The binder covers a target surface where a loop bearing both positive and negative charges meets two helices and neighboring strands. The target is a DUF211 domain-containing protein from the TACK group, and the binder is an antibody Fv.

Target sequence: MSSRKPSIKRILLDVLKPREIPTIEISKKICEIDGISNVTVVVTEVDARTETLKVTIRGEDICYEKVASTLQEGGCVVRSVDEVEVGMQ

Starting antibody: VH: EVQLVQSGAEVKKPGSSVKVSCKASGGTFSNYRFSWVRQAPGQGLEWMGVIYPLLGSTNYAQKFQGRVTITADESTSTAYMELSSLRSEDTAVYYCARDPYLGSEDLTVYWGQGTLVTVSS VL: NFMLTQPHSVSESPGKTVTISCTRSSGNIRDYYVQWYQQRPGSAPTTVIYENSERASGVPDRFSGSIDSSSNSASLTISGLKTEDEADYYCQSHDTWNNPNVFGGGTKLTVL

The two are predicted to dock like this:
């Protein structure tokens, strides 16, 4: 124990998803990122071409940049970070 | 009217690079995503990668990772595909395709006319 | 990794009906939209069906698309065949995040 540091344990994202990408695939892809243990996705709004998602990500030392870039590679737009839970390790 | 106009045919030597352009008209460029697909003589369609101009992100087929670079220039409504370290098996017609993304009502995929790239010594 | 398997060729007489299959090797066909493209010799592909069953603009209603979950396949059905329908037909679907556009091997339709 040389140092204690803050780490992200949970993050809630507002995500705009293109219609052609299944919600399940987003959940699985994010869950494959190191440090992530659980992903919960709730569809909150459906438009003609898109779906608005609340994406809850749980884990240890979550890397937001990796999550965001992964979503963007699939064509998803991260509109906001709505909640963040940080703890000391 | 939606139109995708590609640059002209090219003849290249092994080991060189080629950059094909695809100028899109009809609609707001960043409301779409652009894929590149190639077709070797007598063969089927093979997806190479996609760009999302709104986000600036790309996704490449594993086979082409490290050799392909897809870019876009919103000011000219043009997508580009560059393939490096060319080999004879890269001889193919290269197509760009415009997919709906965050657009409105037309869900049709539109294709460019194709660009023949011949790799020969 | 998954594949979309199409018959290599099909043939039928003018006025008759043909069905081209597209079988998905893994994952559920129902979970991913299927597109169908027509490619005449020497030409770029054009879209005939998007989102499983929707006809692209200008495509005659004798072209139809469908999904069958029990066989994990999609089908393109062309009724009232015309000689102009002679072409290669490709199905395409979304796979995992890493392969968002996978094409079937293509089917050559001959109208005799």
């Amino acid at each position: 124990m040389s140092s204690r540091k803050p780490s992200i344990k949970r993050i809630l994202l507002d995500v705009l998803k293109p219609r052609e990408i299944p919600t399940i695939e987003i959940s699985k892809k994010i869950c494959e990122i190191d440090g992530i243990s659980n992903v919960t996705v709730v569809v909150t709004e459906v438009d003609a071409r898109t779906e608005t998602l609340k994406v809850t990500i749980r884990g240890e030392d979550i890397c937001y940049e990796k999550v965001a870039s992964t979503l963007q590679e699939g064509g998803c737009v991260v509109r906001s970070v709505d909640e963040v839970e940080v703890g000391m390790q | 009217e939606v139109q995708l106009v590609q640059s002209g045919a090219e003849v290249k030597k092994p080991g060189s690079s080629v950059k094909v352009s695809c100028k899109a008209s009809g609609g707001t460029f960043s409301n779409y995503r652009f894929s590149w697909v190639r077709q070797a003589p007598g063969q089927g369609l093979e997806w190479m990668g996609v760009i999302y101009p709104l986000l600036g992100s790309t996704n490449y087929a594993q086979k082409f990772q490290g050799r392909v670079t897809i870019t876009a220039d919103e000011s000219t409504s043009t997508a580009y595909m560059e393939l490096s370290s060319l080999r004879s098996e890269d001889t193919a017609v290269y197509y760009c395709a415009r997919d709906p993304y965050l657009g409105s009502e037309d869900l049709t995929v539109y294709w460019g006319q194709g660009t023949l790239v011949t790799v020969s010594s | 990794n998954f594949m979309l398997t199409q018959p290599h060729s099909v043939s039928e007489s003018p006025g008759k009906t043909v069905t081209i299959s597209c079988t998905r090797s893994s994952g559920n066909i129902r979970d991913y939209y299927v597109q169908w493209y027509q490619q005449r010799p020497g030409s770029a592909p054009t879209t005939v069906i998007y989102e499983n069953s929707e006809r692209a603009s200008g495509v005659p209603d004798r072209f139809s698309g469908s999904i069958d979950s029990s066989s994990n396949s999609a089908s393109l059905t062309i009724s009232g065949l015309k000689t102009e329908d002679e072409a290669d037909y490709y199905c395409q679907s979304h796979d995992t995040w890493n392969n968002p556009n996978v094409f079937g091997g293509g089917t050559k339709l001959t109208v005799l």

All structures and binding outcomes here are computer predictions rather than measurements. Numbering runs sequentially along each chain, and residues without a chain label belong to the target. Each candidate is compared with the parent sequence, the best design so far, which changes only when swaps are carried forward.

Problem 1. Heavy-chain L54 grazes V77, while light-chain W97 lies against I21, E25, I26, K29, T70, E73 and G74 and hydrogen-bonds to the T70 backbone. What follows from heavy-chain L to K at position 54 with light-chain W to T at position 97?

Solution. The pair is predicted to diminish binding sharply, and no reliable pose emerges. Threonine probably cannot cover tryptophan's broad footprint, though the lysine may share responsibility.

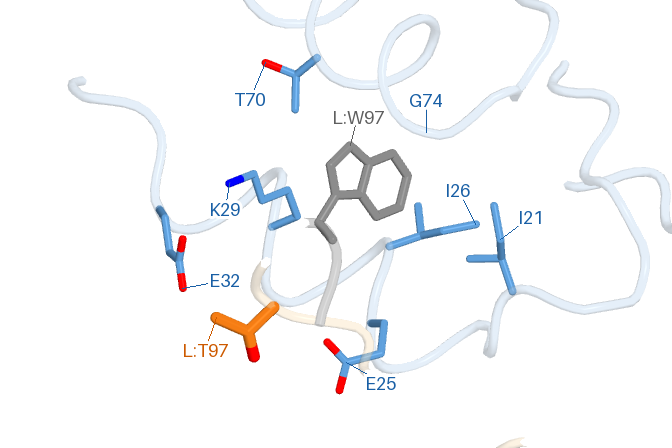
Light-chain W to T at position 97, overlaid on the parent pose, with the old side chain gray, the new orange, and target residues including I26, K29 and T70 blue. Each close-up shows one of several predicted models, with close polar atoms joined by dashes; only those that persist from model to model count as bonds in the text.

Problem 2. Heavy-chain N59 just reaches E73. How does N to K at position 59 fare?

Solution. Predicted binding is essentially unchanged. Lysine hydrogen-bonds to the E73 backbone and some packing appears elsewhere, but lost contacts with Q72 and P22 may offset this.

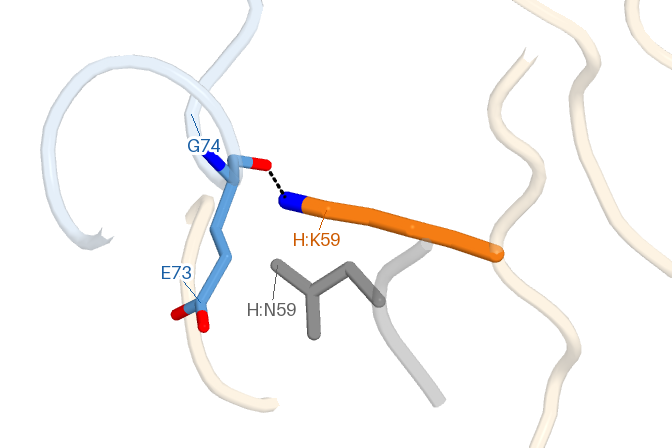
Heavy-chain N to K at position 59, beside E73 and G74.

Problem 3. Heavy-chain Y52 rests on G74 and G75, and heavy-chain L107 on R49. What comes of Y to A at position 52 with L to F at position 107?

Solution. The candidate underperforms badly in silico and has no dependable pose. Alanine likely uncovers the glycine backbone that a flat ring fits, although neither swap is tested alone.

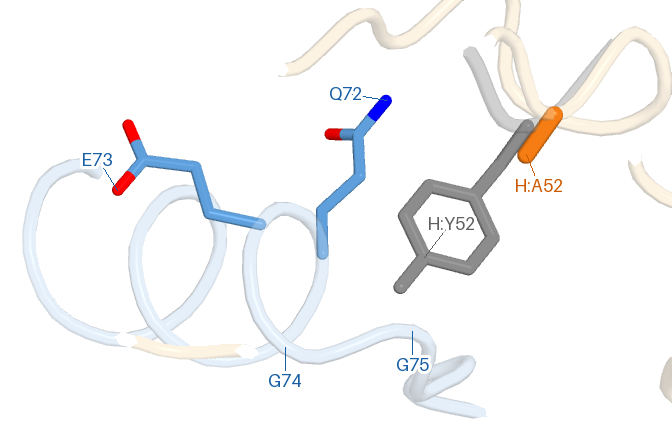
Heavy-chain Y to A at position 52, near G74 and G75.

Problem 4. Heavy-chain G103 brushes R49. What does G to I at position 103 do?

Solution. It is expected to hurt. No convincing complex is modelled, but a bulky, branched side chain may crowd or reshape this binder loop.

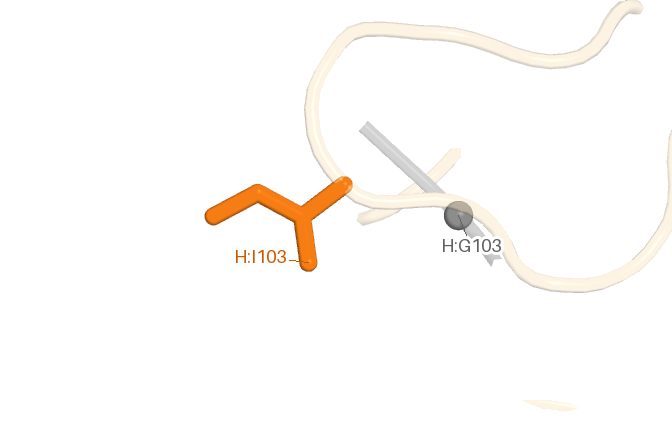
Heavy-chain G to I at position 103, overlaid on the parent pose.

Problem 5. Heavy-chain L54 has only glancing contact with V77. What about L to P at position 54?

Solution. This swap is computed to be strongly unfavorable, leaving the pose uncertain. So slight a contact hardly explains it; proline may distort the loop carrying heavy-chain Y52, L55 and S57.

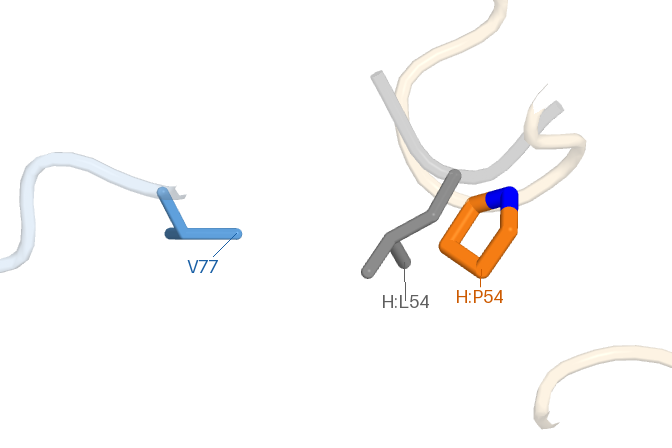
Heavy-chain L to P at position 54, beside V77.

Problem 6. Heavy-chain Y52 covers G74 and G75, and heavy-chain T58 skims E73. How do Y to R at position 52 and T to D at position 58 perform?

Solution. They are expected to reduce affinity greatly, and the antibody cannot be placed reliably. Losing the ring may again matter, as may adding an acid near E73.

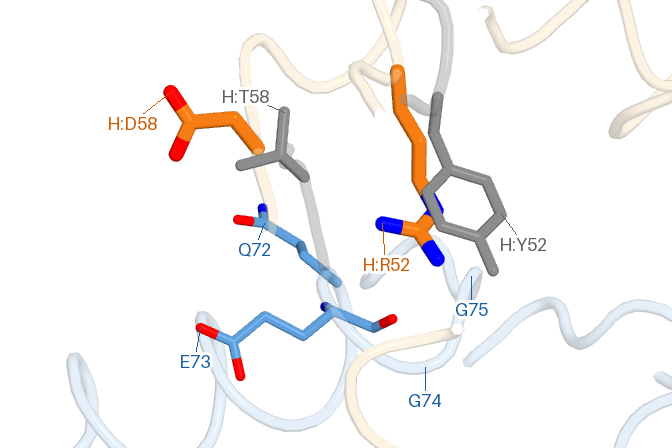
Heavy-chain Y to R at position 52 and T to D at position 58, with Q72 through G75.

Problem 7. Light-chain D95 makes no lasting target contact. What happens with D to G at position 95?

Solution. The swap is predicted to boost binding and is carried forward. Glycine grazes P22 and E25. Heavy-chain P100 now meets R49 and light-chain Y33 shifts its packing from E20 to R19, while light-chain Y32 loses its packing against E25 and light-chain W97 its hydrogen bond. Removing an acid near E25 may ease repulsion, or glycine may let the loop settle.

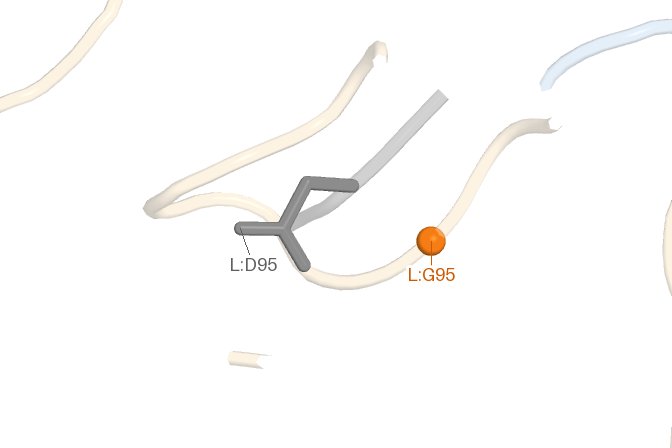
Light-chain D to G at position 95.

Problem 8. Heavy-chain G103 now lacks a steady partner, and light-chain E51 forms a salt bridge with R49. What results from heavy-chain G to A at position 103 with light-chain E to S at position 51?

Solution. This candidate outperforms in silico and becomes the parent sequence. Alanine lightly touches R49, and serine gives up the bridge, so the contacts do not explain the gain. A methyl group might steady the loop where isoleucine is too large, but either swap could be responsible.

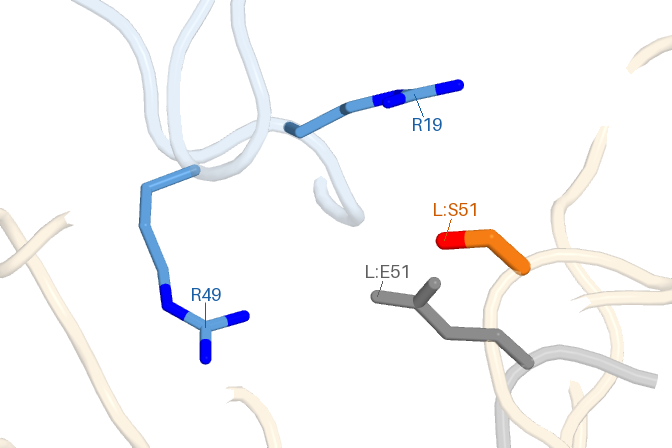
Light-chain E to S at position 51, near R19 and R49.

Problem 9. Heavy-chain R33 and light-chain H94 both lie against E20, the arginine forming a salt bridge. What of heavy-chain R to Y at position 33 with light-chain H to Y at position 94?

Solution. The combination is expected to hurt severely and yields no trustworthy pose. Plausibly E20 misses its countercharge, though two tyrosines could also crowd it.

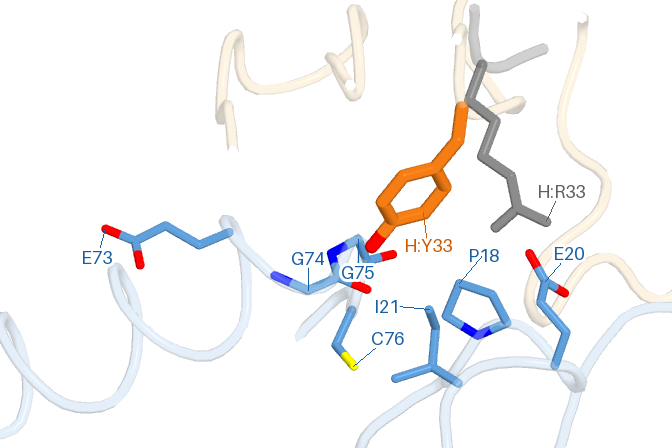
Heavy-chain R to Y at position 33, overlaid on the parent pose near P18, E20 and I21.

Problem 10. Light-chain Y32 leans on P22. How does Y to M at position 32 compare?

Solution. It is computed to be unfavorable, even though methionine touches both E20 and P22. A rigid aromatic face probably suits the proline ring better than a flexible chain does.

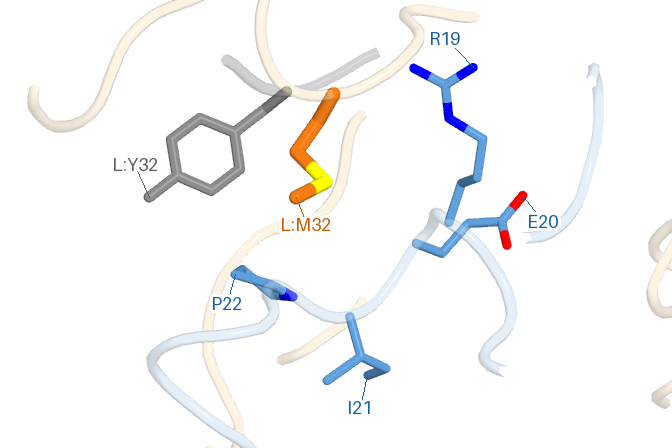
Light-chain Y to M at position 32 near E20 and P22, with the parent overlaid on the new pose.

Problem 11. Light-chain S51 has no consistent contact, while light-chain H94 touches E20. What do S to D at position 51 and H to V at position 94 bring?

Solution. Together they are expected to enhance affinity, and both are carried forward. Aspartate forms salt bridges with R19 and R49, whereas the original glutamate bridges only R49. Valine keeps the E20 contact. The double charge pairing is a likely explanation, but its share cannot be separated from valine's.

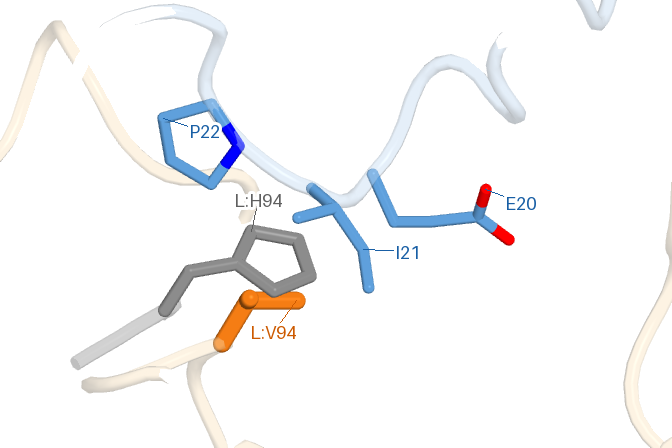
Light-chain H to V at position 94, beside E20, I21 and P22.

Problem 12. Heavy-chain P100 sits against R49. What is the effect of P to G at position 100?

Solution. The swap is predicted to diminish binding. Glycine loses that contact, and heavy-chain D99 comes close to the like-charged E20. Proline may hold the loop in a shape that separates these acids.

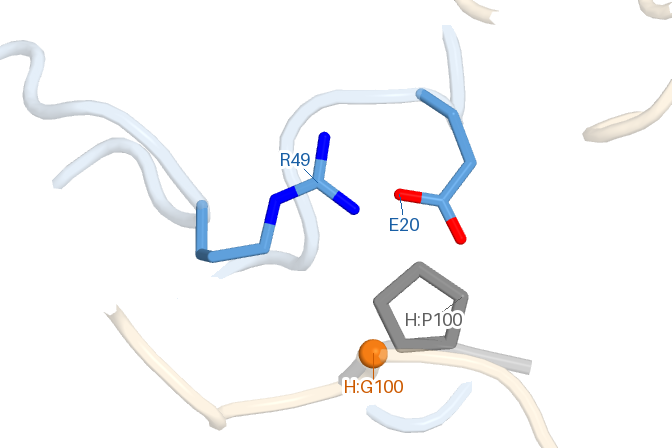
Heavy-chain P to G at position 100, with E20 and R49.

Problem 13. Heavy-chain L102 contacts L16, P18 and T50, while light-chain Y33 lies along R19 and hydrogen-bonds to it. How does heavy-chain L to F at position 102 fare with light-chain Y to M at position 33?

Solution. In silico, the pair underperforms. Phenylalanine keeps L16 and T50 but trades P18 for K17 and V77, and methionine leaves R19 for E20. The missing hydrogen bond or the altered nonpolar fit could account for this.

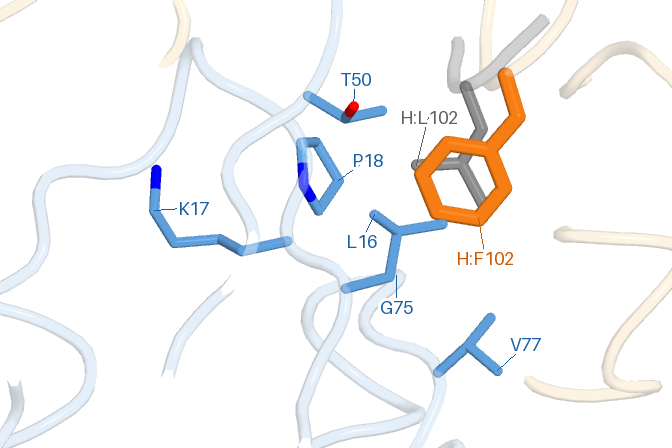
Heavy-chain L to F at position 102, among L16, K17, P18, T50 and V77.

Problem 14. Heavy-chain P100 touches R49, and heavy-chain Y101 covers P18 and G75, hydrogen-bonding to the G75 backbone. What follows from P to A at position 100 with Y to F at position 101?

Solution. The result is computed to be highly unfavorable. Alanine still meets R49, but phenylalanine, lacking a hydroxyl, retains only the packing against G75. Heavy-chain D99 again approaches E20, so both repulsion and the lost hydrogen bond may contribute.

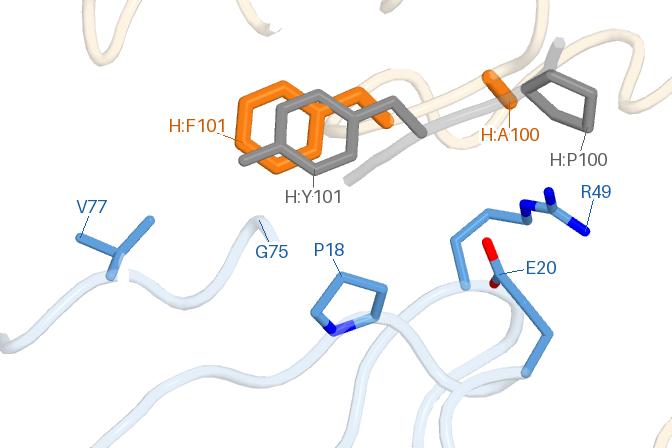
Heavy-chain P to A at position 100 and Y to F at position 101, with P18, E20, R49 and G75.

Problem 15. Heavy-chain S57 touches Q72 and hydrogen-bonds to its backbone, while light-chain W97 spans I26, K29, T70, E73 and G74. What about heavy-chain S to H at position 57 with light-chain W to E at position 97?

Solution. These swaps are expected to reduce affinity steeply, with no clear binding pose. Histidine may be too large for serine's place, and glutamate likely replaces a broad ring poorly.

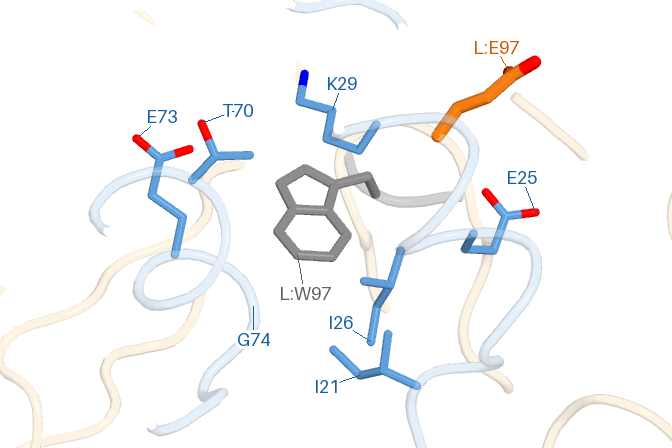
Light-chain W to E at position 97, overlaid on the parent pose near I26, K29 and T70.

Problem 16. Heavy-chain R33 pairs its charge with E20. What does R to P at position 33 do?

Solution. It is predicted to diminish binding drastically, and the pose is unresolved. Both candidates lacking this arginine fall far behind, which suggests the salt bridge matters, though proline may also disturb the backbone.

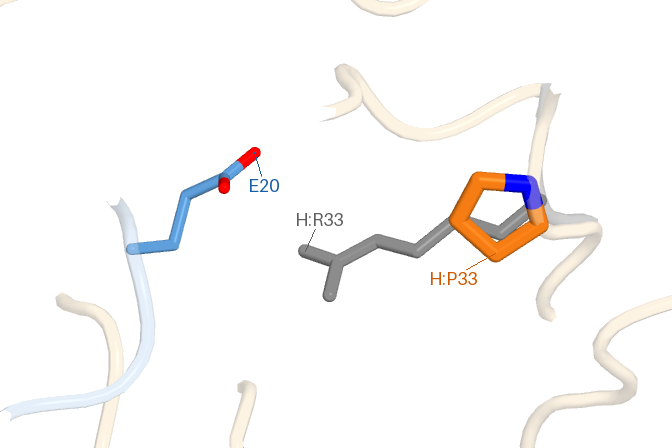
Heavy-chain R to P at position 33, overlaid on the parent pose beside E20.

Problem 17. Light-chain V94 rests against E20. How does V to Y at position 94 perform?

Solution. The swap is computed to be about neutral and is not kept. Tyrosine preserves the contact. This tolerance hints that losing heavy-chain R33 drives the result in Problem 9, although the parent sequence differs.

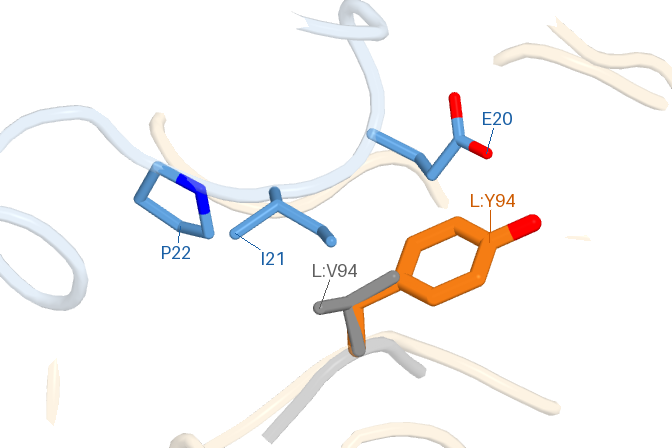
Light-chain V to Y at position 94, near E20, I21 and P22.

Problem 18. Light-chain W97 nestles among I26, K29, T70, E73 and G74. What happens with W to E at position 97 alone?

Solution. It is expected to hurt greatly. Glutamate holds no stable contact, even with K29 nearby, so this patch appears to need a large, mostly nonpolar surface. This swap could suffice to explain Problem 15.

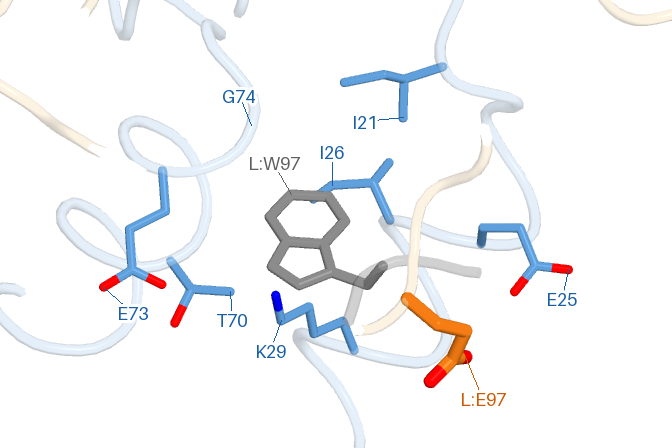
Light-chain W to E at position 97, with I26, K29, T70, E73 and G74.

The best design overall is the candidate from Problem 11. Relative to the start, it carries heavy-chain G to A at position 103 and light-chain E to D at position 51, H to V at position 94 and D to G at position 95. It far outperforms the start in silico, with moderate confidence in its modelled interface.

Final antibody: VH: EVQLVQSGAEVKKPGSSVKVSCKASGGTFSNYRFSWVRQAPGQGLEWMGVIYPLLGSTNYAQKFQGRVTITADESTSTAYMELSSLRSEDTAVYYCARDPYLASEDLTVYWGQGTLVTVSS VL: NFMLTQPHSVSESPGKTVTISCTRSSGNIRDYYVQWYQQRPGSAPTTVIYDNSERASGVPDRFSGSIDSSSNSASLTISGLKTEDEADYYCQSVGTWNNPNVFGGGTKLTVL

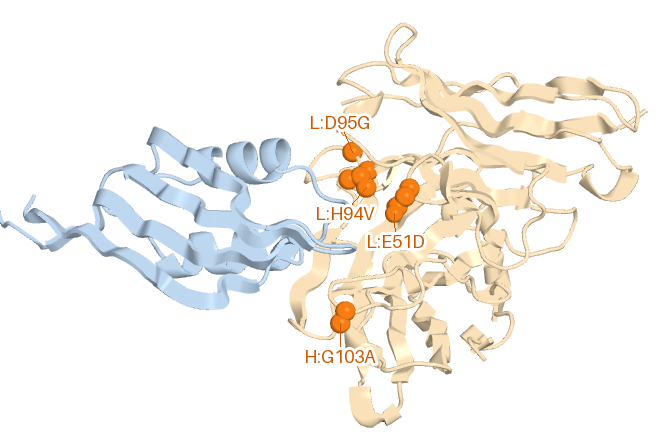
The final complex, with the target pale blue, the binder pale orange and side chains that differ from the start as orange spheres.

Against this target, the predictions favor aromatic rings and matched charges. Light-chain W97 covers the helical patch, light-chain Y32 rests on P22, and heavy-chain R33 pairs with E20, while heavy-chain P100 appears to brace its loop beside R49. Paired swaps give less direct support to heavy-chain Y52 and Y101 around G75, heavy-chain L102 on L16 and P18, light-chain Y33 at R19, and a short acid at light-chain position 51 between R19 and R49.

The predictions also favor small residues at light-chain position 95 and heavy-chain position 103, while light-chain position 94 accepts valine or tyrosine. They argue against stripping away the contacting rings, leaving E20 without a positive partner, drawing an acid toward it, or placing proline at heavy-chain position 33 or 54.